Mutations in a nanobody designed against Duganella Kti12

The target was the tRNA uridine 5-carbamoylmethylation protein Kti12 from Duganella.

Target sequence: MSTSQQRAVYEFYTQNIKSTIGLRGFSLQLRVEKAATLDELRQLRDPFVEAVQKAKGRDKAALLAQQLDALLNDPD

Starting nanobody sequence: QVQLVESGGGLVQPRGSLRLSCAASGFTFSDYIMSWYRQAPGKEREMVSTINRRGRRTNYSDSVKGRFTISRDNAKNTVYLHMNSLKPEDTAVYYCNALGQPNAPWGQGTQVTVSS

The two are predicted to dock like this:
């Protein structure tokens, strides 16, 4: 359960950092790679959303935040 | 190859109903939250509804709450969107997606047009 959730959150970050933030996201990706728990992945939510907003604007950031929140809030 | 194929769209009169289907293949469907999105001309794609892996928890955007119902059938690898009380502002291309699936591209979508 939590392992499946952790993997889903990890993959979500990895895919979307690449596709939206690009080169400016390499430090955030390193933090994603170092995260060992779901709680550590959850702590990256706000930095991620802010980085997407800077790179792609408010609407894209809102969409990705909604998707990420669905993943973070589904332990089962 | 991961595939998501939407169907069931069409032209419908206001207050009408449609049922959309999304057939999934190439991944373990039951491991993923499924979501419906829509994109109207000139607008950004927006999330319409989500359903958790077992189908017990659903969420809806305020604009569709009470009118749309999301459901899933894990044995058929399919997620549905029952749309009732349709309005012209529901006109859009509808897409499904698997949240957290790294290889889940957007499909072609299915057009829903509600006449004014």
């Amino acid at each position: 359960m939590s392992t499946s959730q952790q993997r889903a959150v990890y993959e979500f970050y990895t895919q979307n950092i690449k596709s939206t933030i690009g080169l400016r996201g390499f430090s955030l990706q390193l933090r994603v790679e170092k995260a060992a728990t779901l709680d550590e992945l959850r702590q990256l939510r706000d930095p991620f959303v802010e980085a997407v907003q800077k790179a792609k604007g408010r609407d894209k950031a809102a969409l990705l935040a909604q998707q990420l929140d669905a993943l973070l809030n589904d332990p089962d | 190859q991961v595939q998501l194929v939407e169907s069931g769209g069409g032209l419908v009169q206001p207050r009408g109903s449609l049922r959309l289907s999304c057939a999934a293949s190439g991944f373990t469907f039951s491991d993923y939250i499924m979501s419906w999105y829509r994109q109207a001309p000139g607008k950004e794609r927006e999330m319409v509804s989500t359903i958790n892996r077992r189908g017990r928890r659903t969420n809806y955007s305020d604009s569709v709450k009470g009118r749309f119902t999301i459901s899933r059938d894990n044995a058929k690898n399919t997620v549905y969107l029952h749309m009732n009380s349709l309005k012209p502002e529901d006109t859009a291309v509808y897409y499904c997606n698997a949240l957290g699936q790294p290889n889940a591209p957007w499909g072609q979508g299915t057009q829903v047009t509600v006449s004014s």

All structures and binding outcomes described here were computed rather than measured. Residues are numbered sequentially along each chain, not by an antibody scheme.

The first mutant, G100N+P102F, altered the binder's CDR3 loop, where G100 grazed target A8 and E11 and P102 rested against target E11. The pair appeared to improve predicted binding greatly and became the reference. N100 hydrogen-bonded to the backbone of target A8 and packed against F12, while F102 covered target E11 and Q15. Both larger side chains probably filled unused space along the helix, although their contributions were not separated. The salt bridge to target D74 also passed from binder R53 to R57.

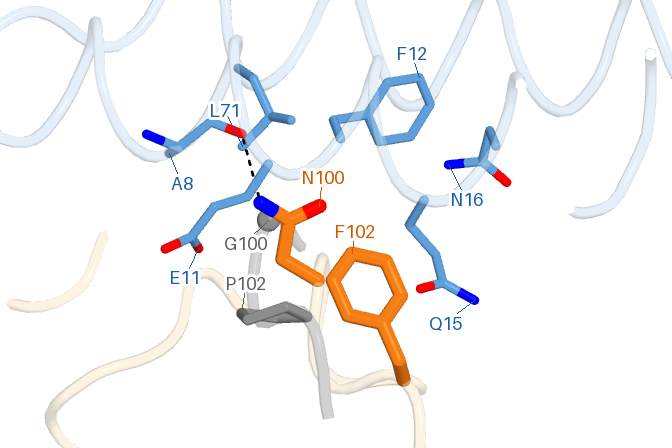
G100N+P102F near target A8, E11, F12 and Q15, with old side chains in gray, new ones in orange and target residues in blue. Dashes in these pictures mark polar contacts in a single prediction; a bond that most other predictions lack is treated as absent in the text.

R57S+N100I replaced the CDR2 arginine that paired with target D74 and lay against P75, along with the asparagine contacting target A8 and F12. According to the model, it likely diminished binding severely relative to the reference. No reliable complex emerged, but isoleucine cannot form the side-chain hydrogen bond to A8, and serine offers little packing surface.

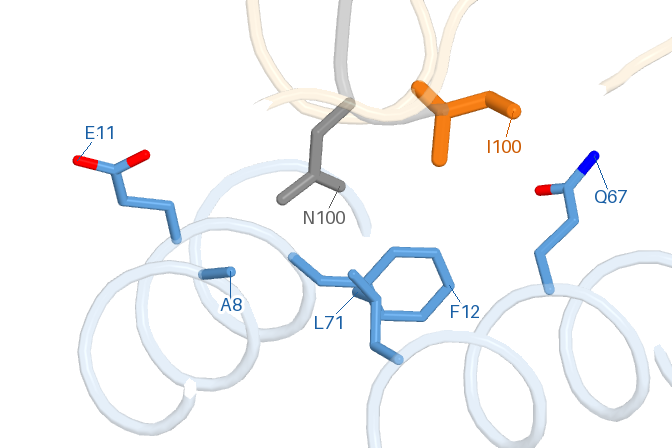
N100I beside target A8, E11 and F12.

In I33F+R57L, the mutated residues were I33 of CDR1, which rested on target D74, and R57, its salt-bridge partner. Against the reference, the mutant lost heavily on predicted affinity and could not be placed with confidence. Two hydrophobic side chains, one of them bulky, may have crowded the aspartate while depriving it of a polar partner.

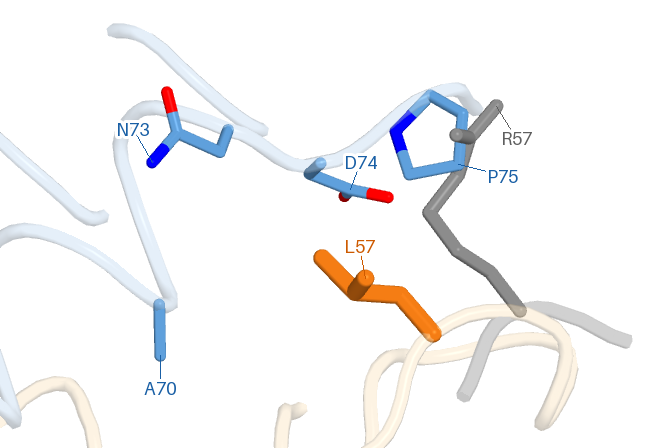
R57L beside target N73, D74 and P75.

R53L+N100V exchanged R53 of CDR2, which hydrogen-bonded to target S4 and formed a salt bridge with D76, and N100, which contacted target A8 and F12. The pair sharply weakened predicted affinity, leaving the binding mode unresolved. Losing polar contacts in two loops at once was a plausible cause.

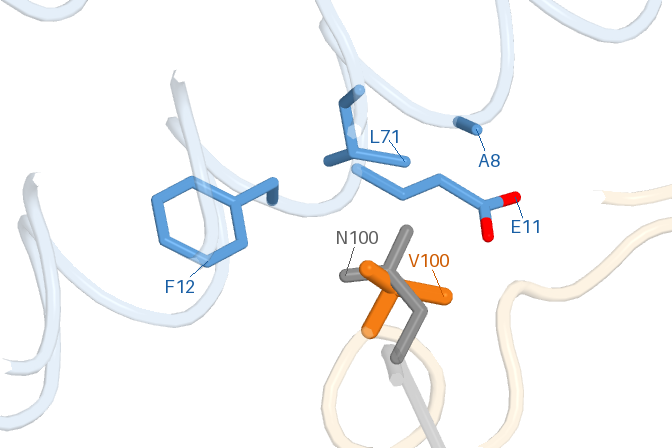
N100V near target A8, E11, F12 and L71.

N100W+F102Y enlarged the CDR3 residues that met target A8 and F12, and E11 and Q15, respectively. With these mutations in place, modelled binding was far weaker than for the reference. No dependable structure was obtained. Tryptophan may have been too large to sit so close to the helix, although the tyrosine hydroxyl could also have interfered.

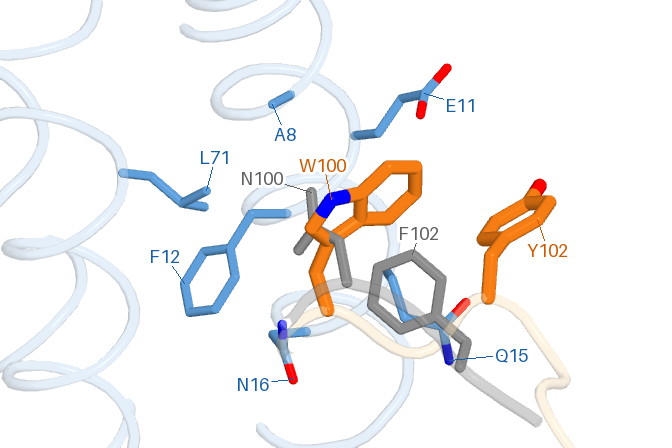
N100W+F102Y near target A8, E11, F12 and Q15.

R57D+F102L reversed the charge facing target D74 and replaced the ring lying on target E11 and Q15. The substitutions reduced predicted affinity. D57 only brushed target N73, and L102 retained Q15 but not E11. New packing of binder I33 against target A70 and L71, and of binder T50 against A70, did not compensate. An acid near the acidic target loop and thinner coverage of the helix may both have been costly.

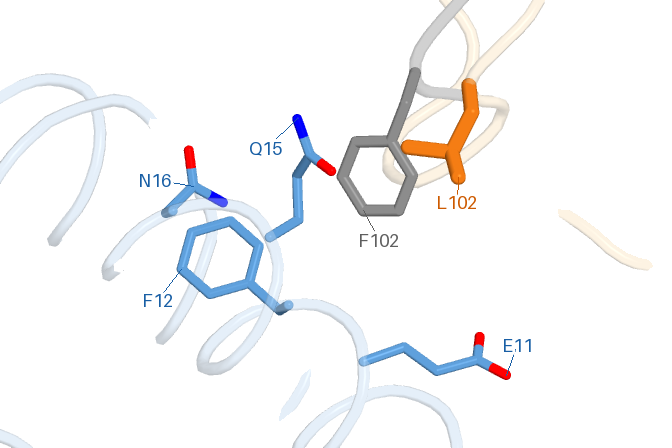
F102L beside target E11 and Q15.

R57H+L99Y changed the arginine at target D74 and P75 together with the CDR3 leucine that nestled against target Q67 and L71. It appeared to impair predicted binding severely, and no contacts could be assigned. A rigid tyrosine ring may have fitted poorly where leucine lay, but its effect could not be distinguished from that of the histidine.

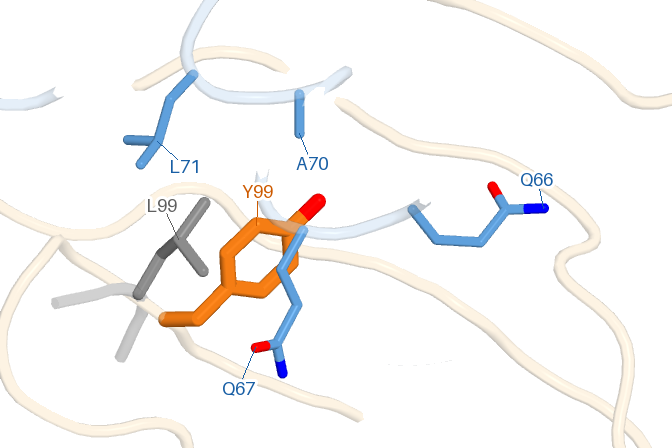
L99Y beside target Q67, A70 and L71.

R53I+F102L replaced the binder's partner for target S4 and D76 and its ring over target E11 and Q15. The model indicated that binding was likely much diminished and gave no trustworthy arrangement. Because F102L had still allowed a defined complex alongside R57D, the loss of the R53 polar contacts was the stronger suspect.

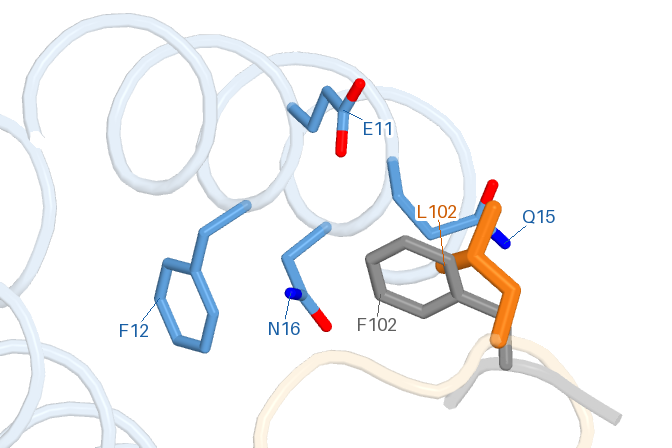
F102L, laid onto the earlier design's pose, near target E11 and Q15.

I33P+T50S altered the isoleucine resting on target D74 and a CDR2 threonine at the edge of contact with target A70. The mutant roughly tied with the reference on predicted affinity and was not carried forward. P33 only skimmed target L71 and D74, and S50 remained marginal at A70. Binder R57 lost its salt bridge to target D74, while binder N52 gained a hydrogen bond and packing there, so the changes may have offset one another.

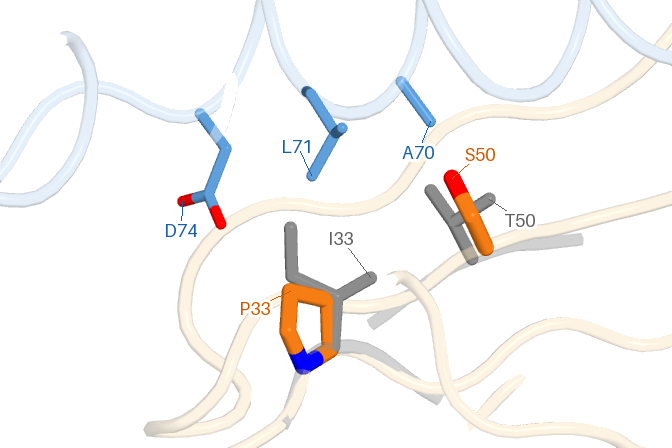
I33P+T50S near target A70, L71 and D74.

N52F+L99D changed a CDR2 asparagine in light contact with target D74 and the leucine on target Q67 and L71. This combination greatly weakened computed affinity and yielded no credible complex. It set an aromatic ring beside an acid and an acid beside a leucine, and either mismatch might have sufficed.

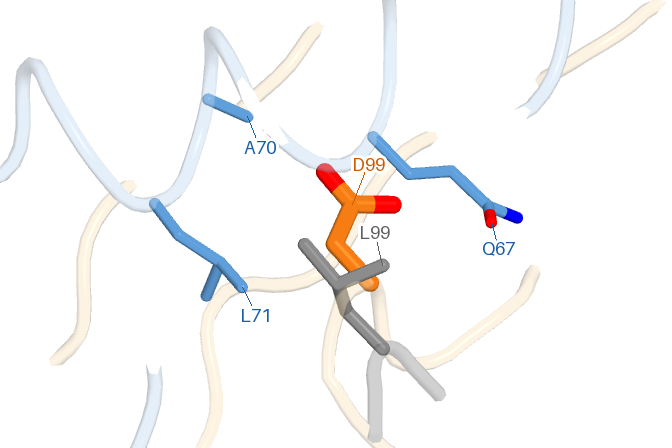
L99D beside target Q67, A70 and L71.

I33N+R57N put asparagine at two binder positions that engaged target D74, one by packing and the other by charge. With both in place, binding was predicted to be far weaker than for the reference. The binder's position was uncertain, but the simultaneous loss of nonpolar surface and a salt bridge may have loosened its hold on the target loop.

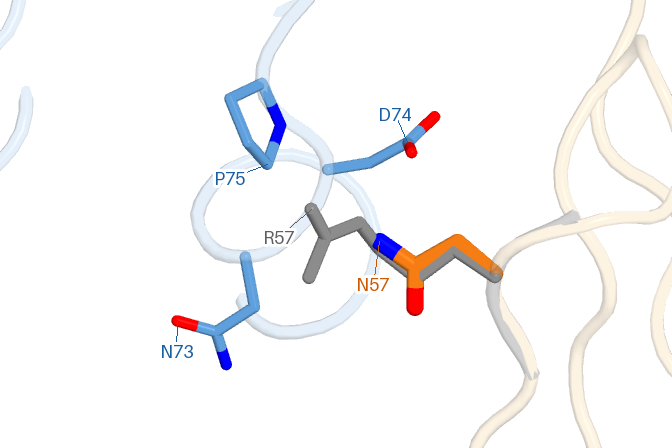
R57N, laid onto the earlier design's pose, near target N73, D74 and P75.

R53Q+N100F exchanged the arginine contacting target S4 and D76 and the asparagine bonded to target A8. The substitutions strongly reduced predicted affinity, and no settled binding mode was found. Glutamine can donate hydrogen bonds but cannot form a salt bridge, while phenylalanine adds bulk without a side-chain donor, so both sites may have suffered.

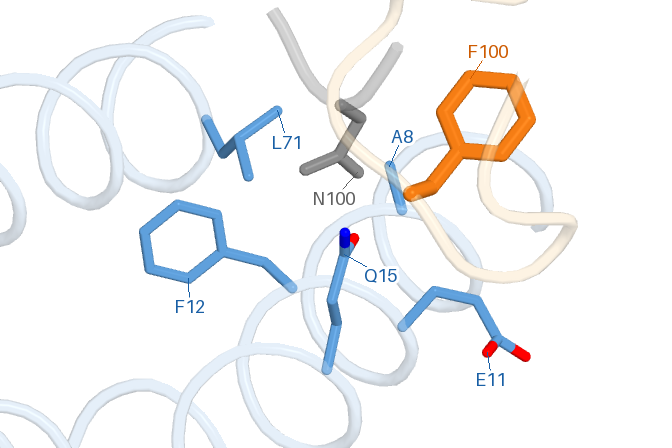
N100F near target A8, E11 and F12.

R53E+F102Y reversed the charge paired with target D76 and added a hydroxyl to the ring on target E11 and Q15. In the prediction, it appeared to impair binding greatly. Repulsion between E53 and the target's aspartates was a reasonable explanation, although there was no reliable structure to support it and the tyrosine was never tested alone.

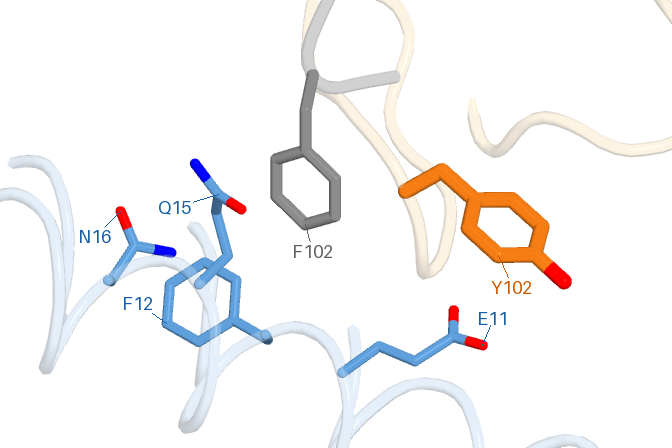
F102Y, laid onto the earlier design's pose, near target E11 and Q15.

I33K+N52R introduced positive charges around target D74, which I33 had packed against and N52 had lightly touched. By the model's account, it likely diminished binding severely, leaving no interpretable interface. Complementary charge was evidently insufficient, perhaps because the long side chains did not fit beside an already arginine-rich CDR2.

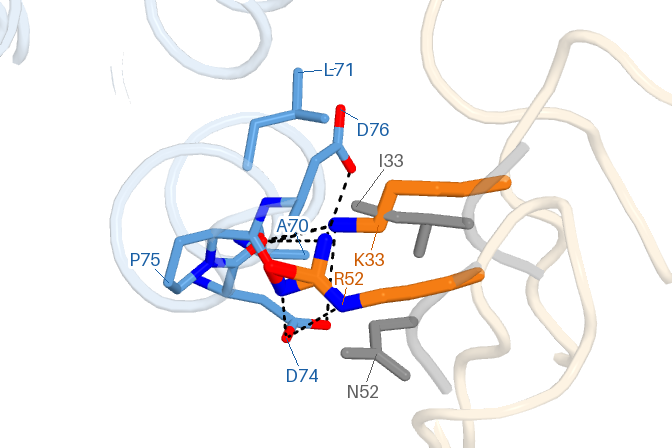
I33K+N52R near target L71, D74 and D76.

N100V+F102N replaced the CDR3 amide at target A8 and F12 and the ring at target E11 and Q15. Against the reference, this mutant lost on predicted affinity. V100 packed against target E11, F12 and L71 but lacked the hydrogen bond to A8, and N102 scarcely reached target Q15. The salt bridge to target D74 moved from binder R57 to R53. The valine's packing apparently could not make up for the missing bond and aromatic surface.

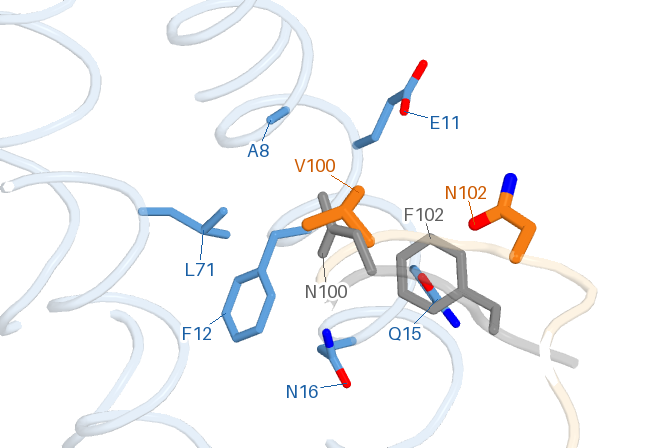
N100V+F102N near target E11, F12, Q15 and L71.

I33P+N52L again changed the isoleucine lying on target D74 and the asparagine just within reach of it. The pair greatly weakened predicted affinity, and the complex could not be modelled reliably. Since I33P had been tolerated with T50S, suspicion fell on N52L, which removed the amide that had bonded to D74 in that earlier mutant.

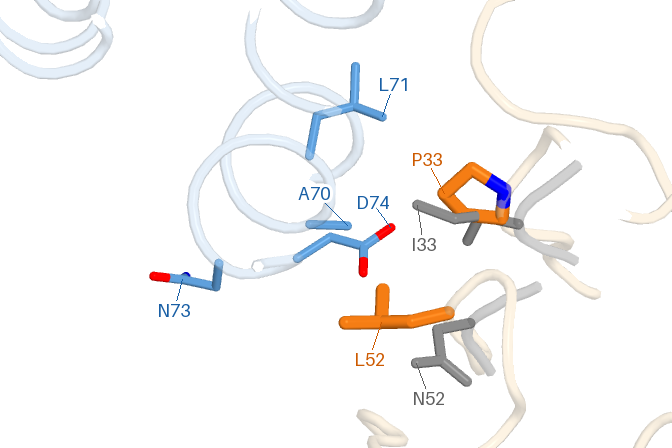
I33P+N52L near target A70, L71 and D74.

R57N+N100G shortened the residue at target D74 and P75 and restored the starting glycine opposite target A8 and F12. With these mutations, computed binding was weaker than for the reference. N57 kept the contact with P75 but not the salt bridge, and G100 merely grazed target E11. Binder N52 and R53 gained polar contacts with target D76 and D74, respectively. Because that loop stayed engaged, the loss of the N100 contacts was a likely, though not isolated, cause.

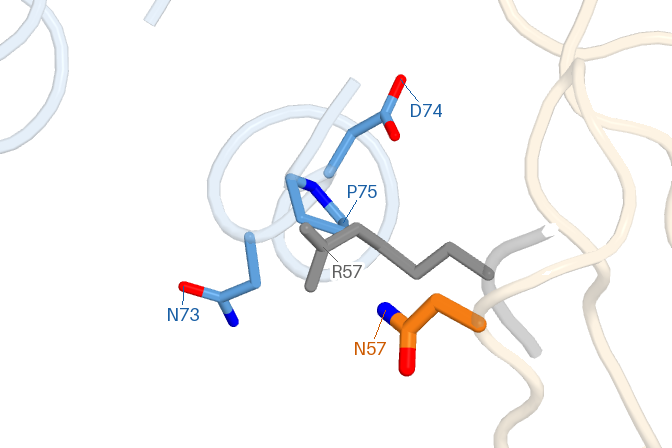
R57N beside target N73, D74 and P75.

R57M+N103D changed the arginine at target D74 and P75 and a CDR3 asparagine with no persistent target contact. The substitutions enhanced predicted affinity, and the mutant became the reference. M57 lay against target N73 and P75, binder N52 hydrogen-bonded to target D74 and D76, and binder I33 regained packing on target L71. Methionine may have supplied a flexible nonpolar surface while its neighbors satisfied the aspartates. D103 still made no steady contact, so the interface did not explain any contribution from it.

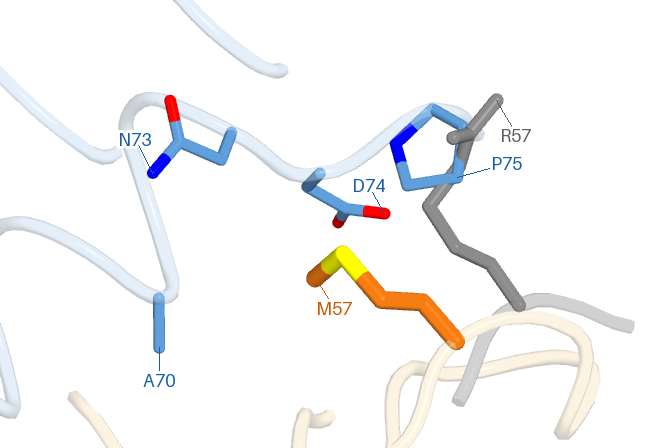
R57M beside target N73, D74 and P75.

The best design overall carried R57M+G100N+P102F+N103D. It was predicted to bind far better than the starting nanobody, and its interface was modelled with confidence.

Final nanobody sequence: QVQLVESGGGLVQPRGSLRLSCAASGFTFSDYIMSWYRQAPGKEREMVSTINRRGRMTNYSDSVKGRFTISRDNAKNTVYLHMNSLKPEDTAVYYCNALNQFDAPWGQGTQVTVSS

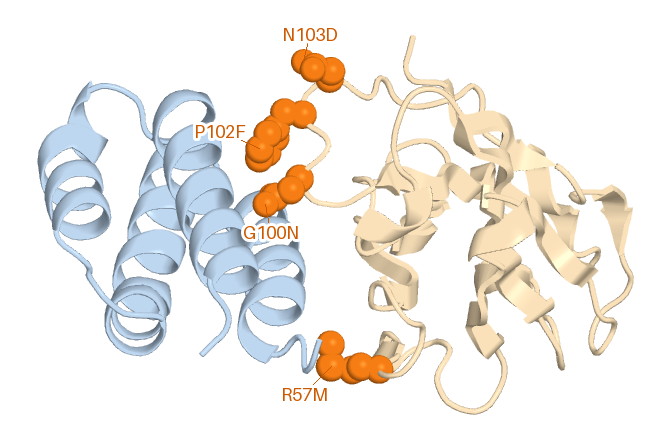
The final complex, with the target in pale blue, the binder in pale orange and side chains that differ from the start as orange spheres.

Along the target's N-terminal helix, the predictions favored a small hydrogen-bond donor at binder position 100, where asparagine reached the A8 backbone and F12, and phenylalanine at 102 over target E11 and Q15. They favored leucine at 99, between target F12, Q67 and L71. Binder framework residues Y37 and M47 extended the interface across target L63, Q66 and Q67 but were never varied. At the acidic target loop, the preferred binder had isoleucine at 33, asparagine at 52 and arginine at 53 around D74, with methionine at 57 against N73 and P75. The unmutated binder residues R54 and R56 also engaged target D76.

The predictions disfavored every mutant that replaced binder N52, R53, L99, N100 or F102, as well as those that added acids facing the target's aspartates or crowded D74 with large residues, even positive ones. Because all mutations were made in pairs, these preferences for individual positions remain inferences.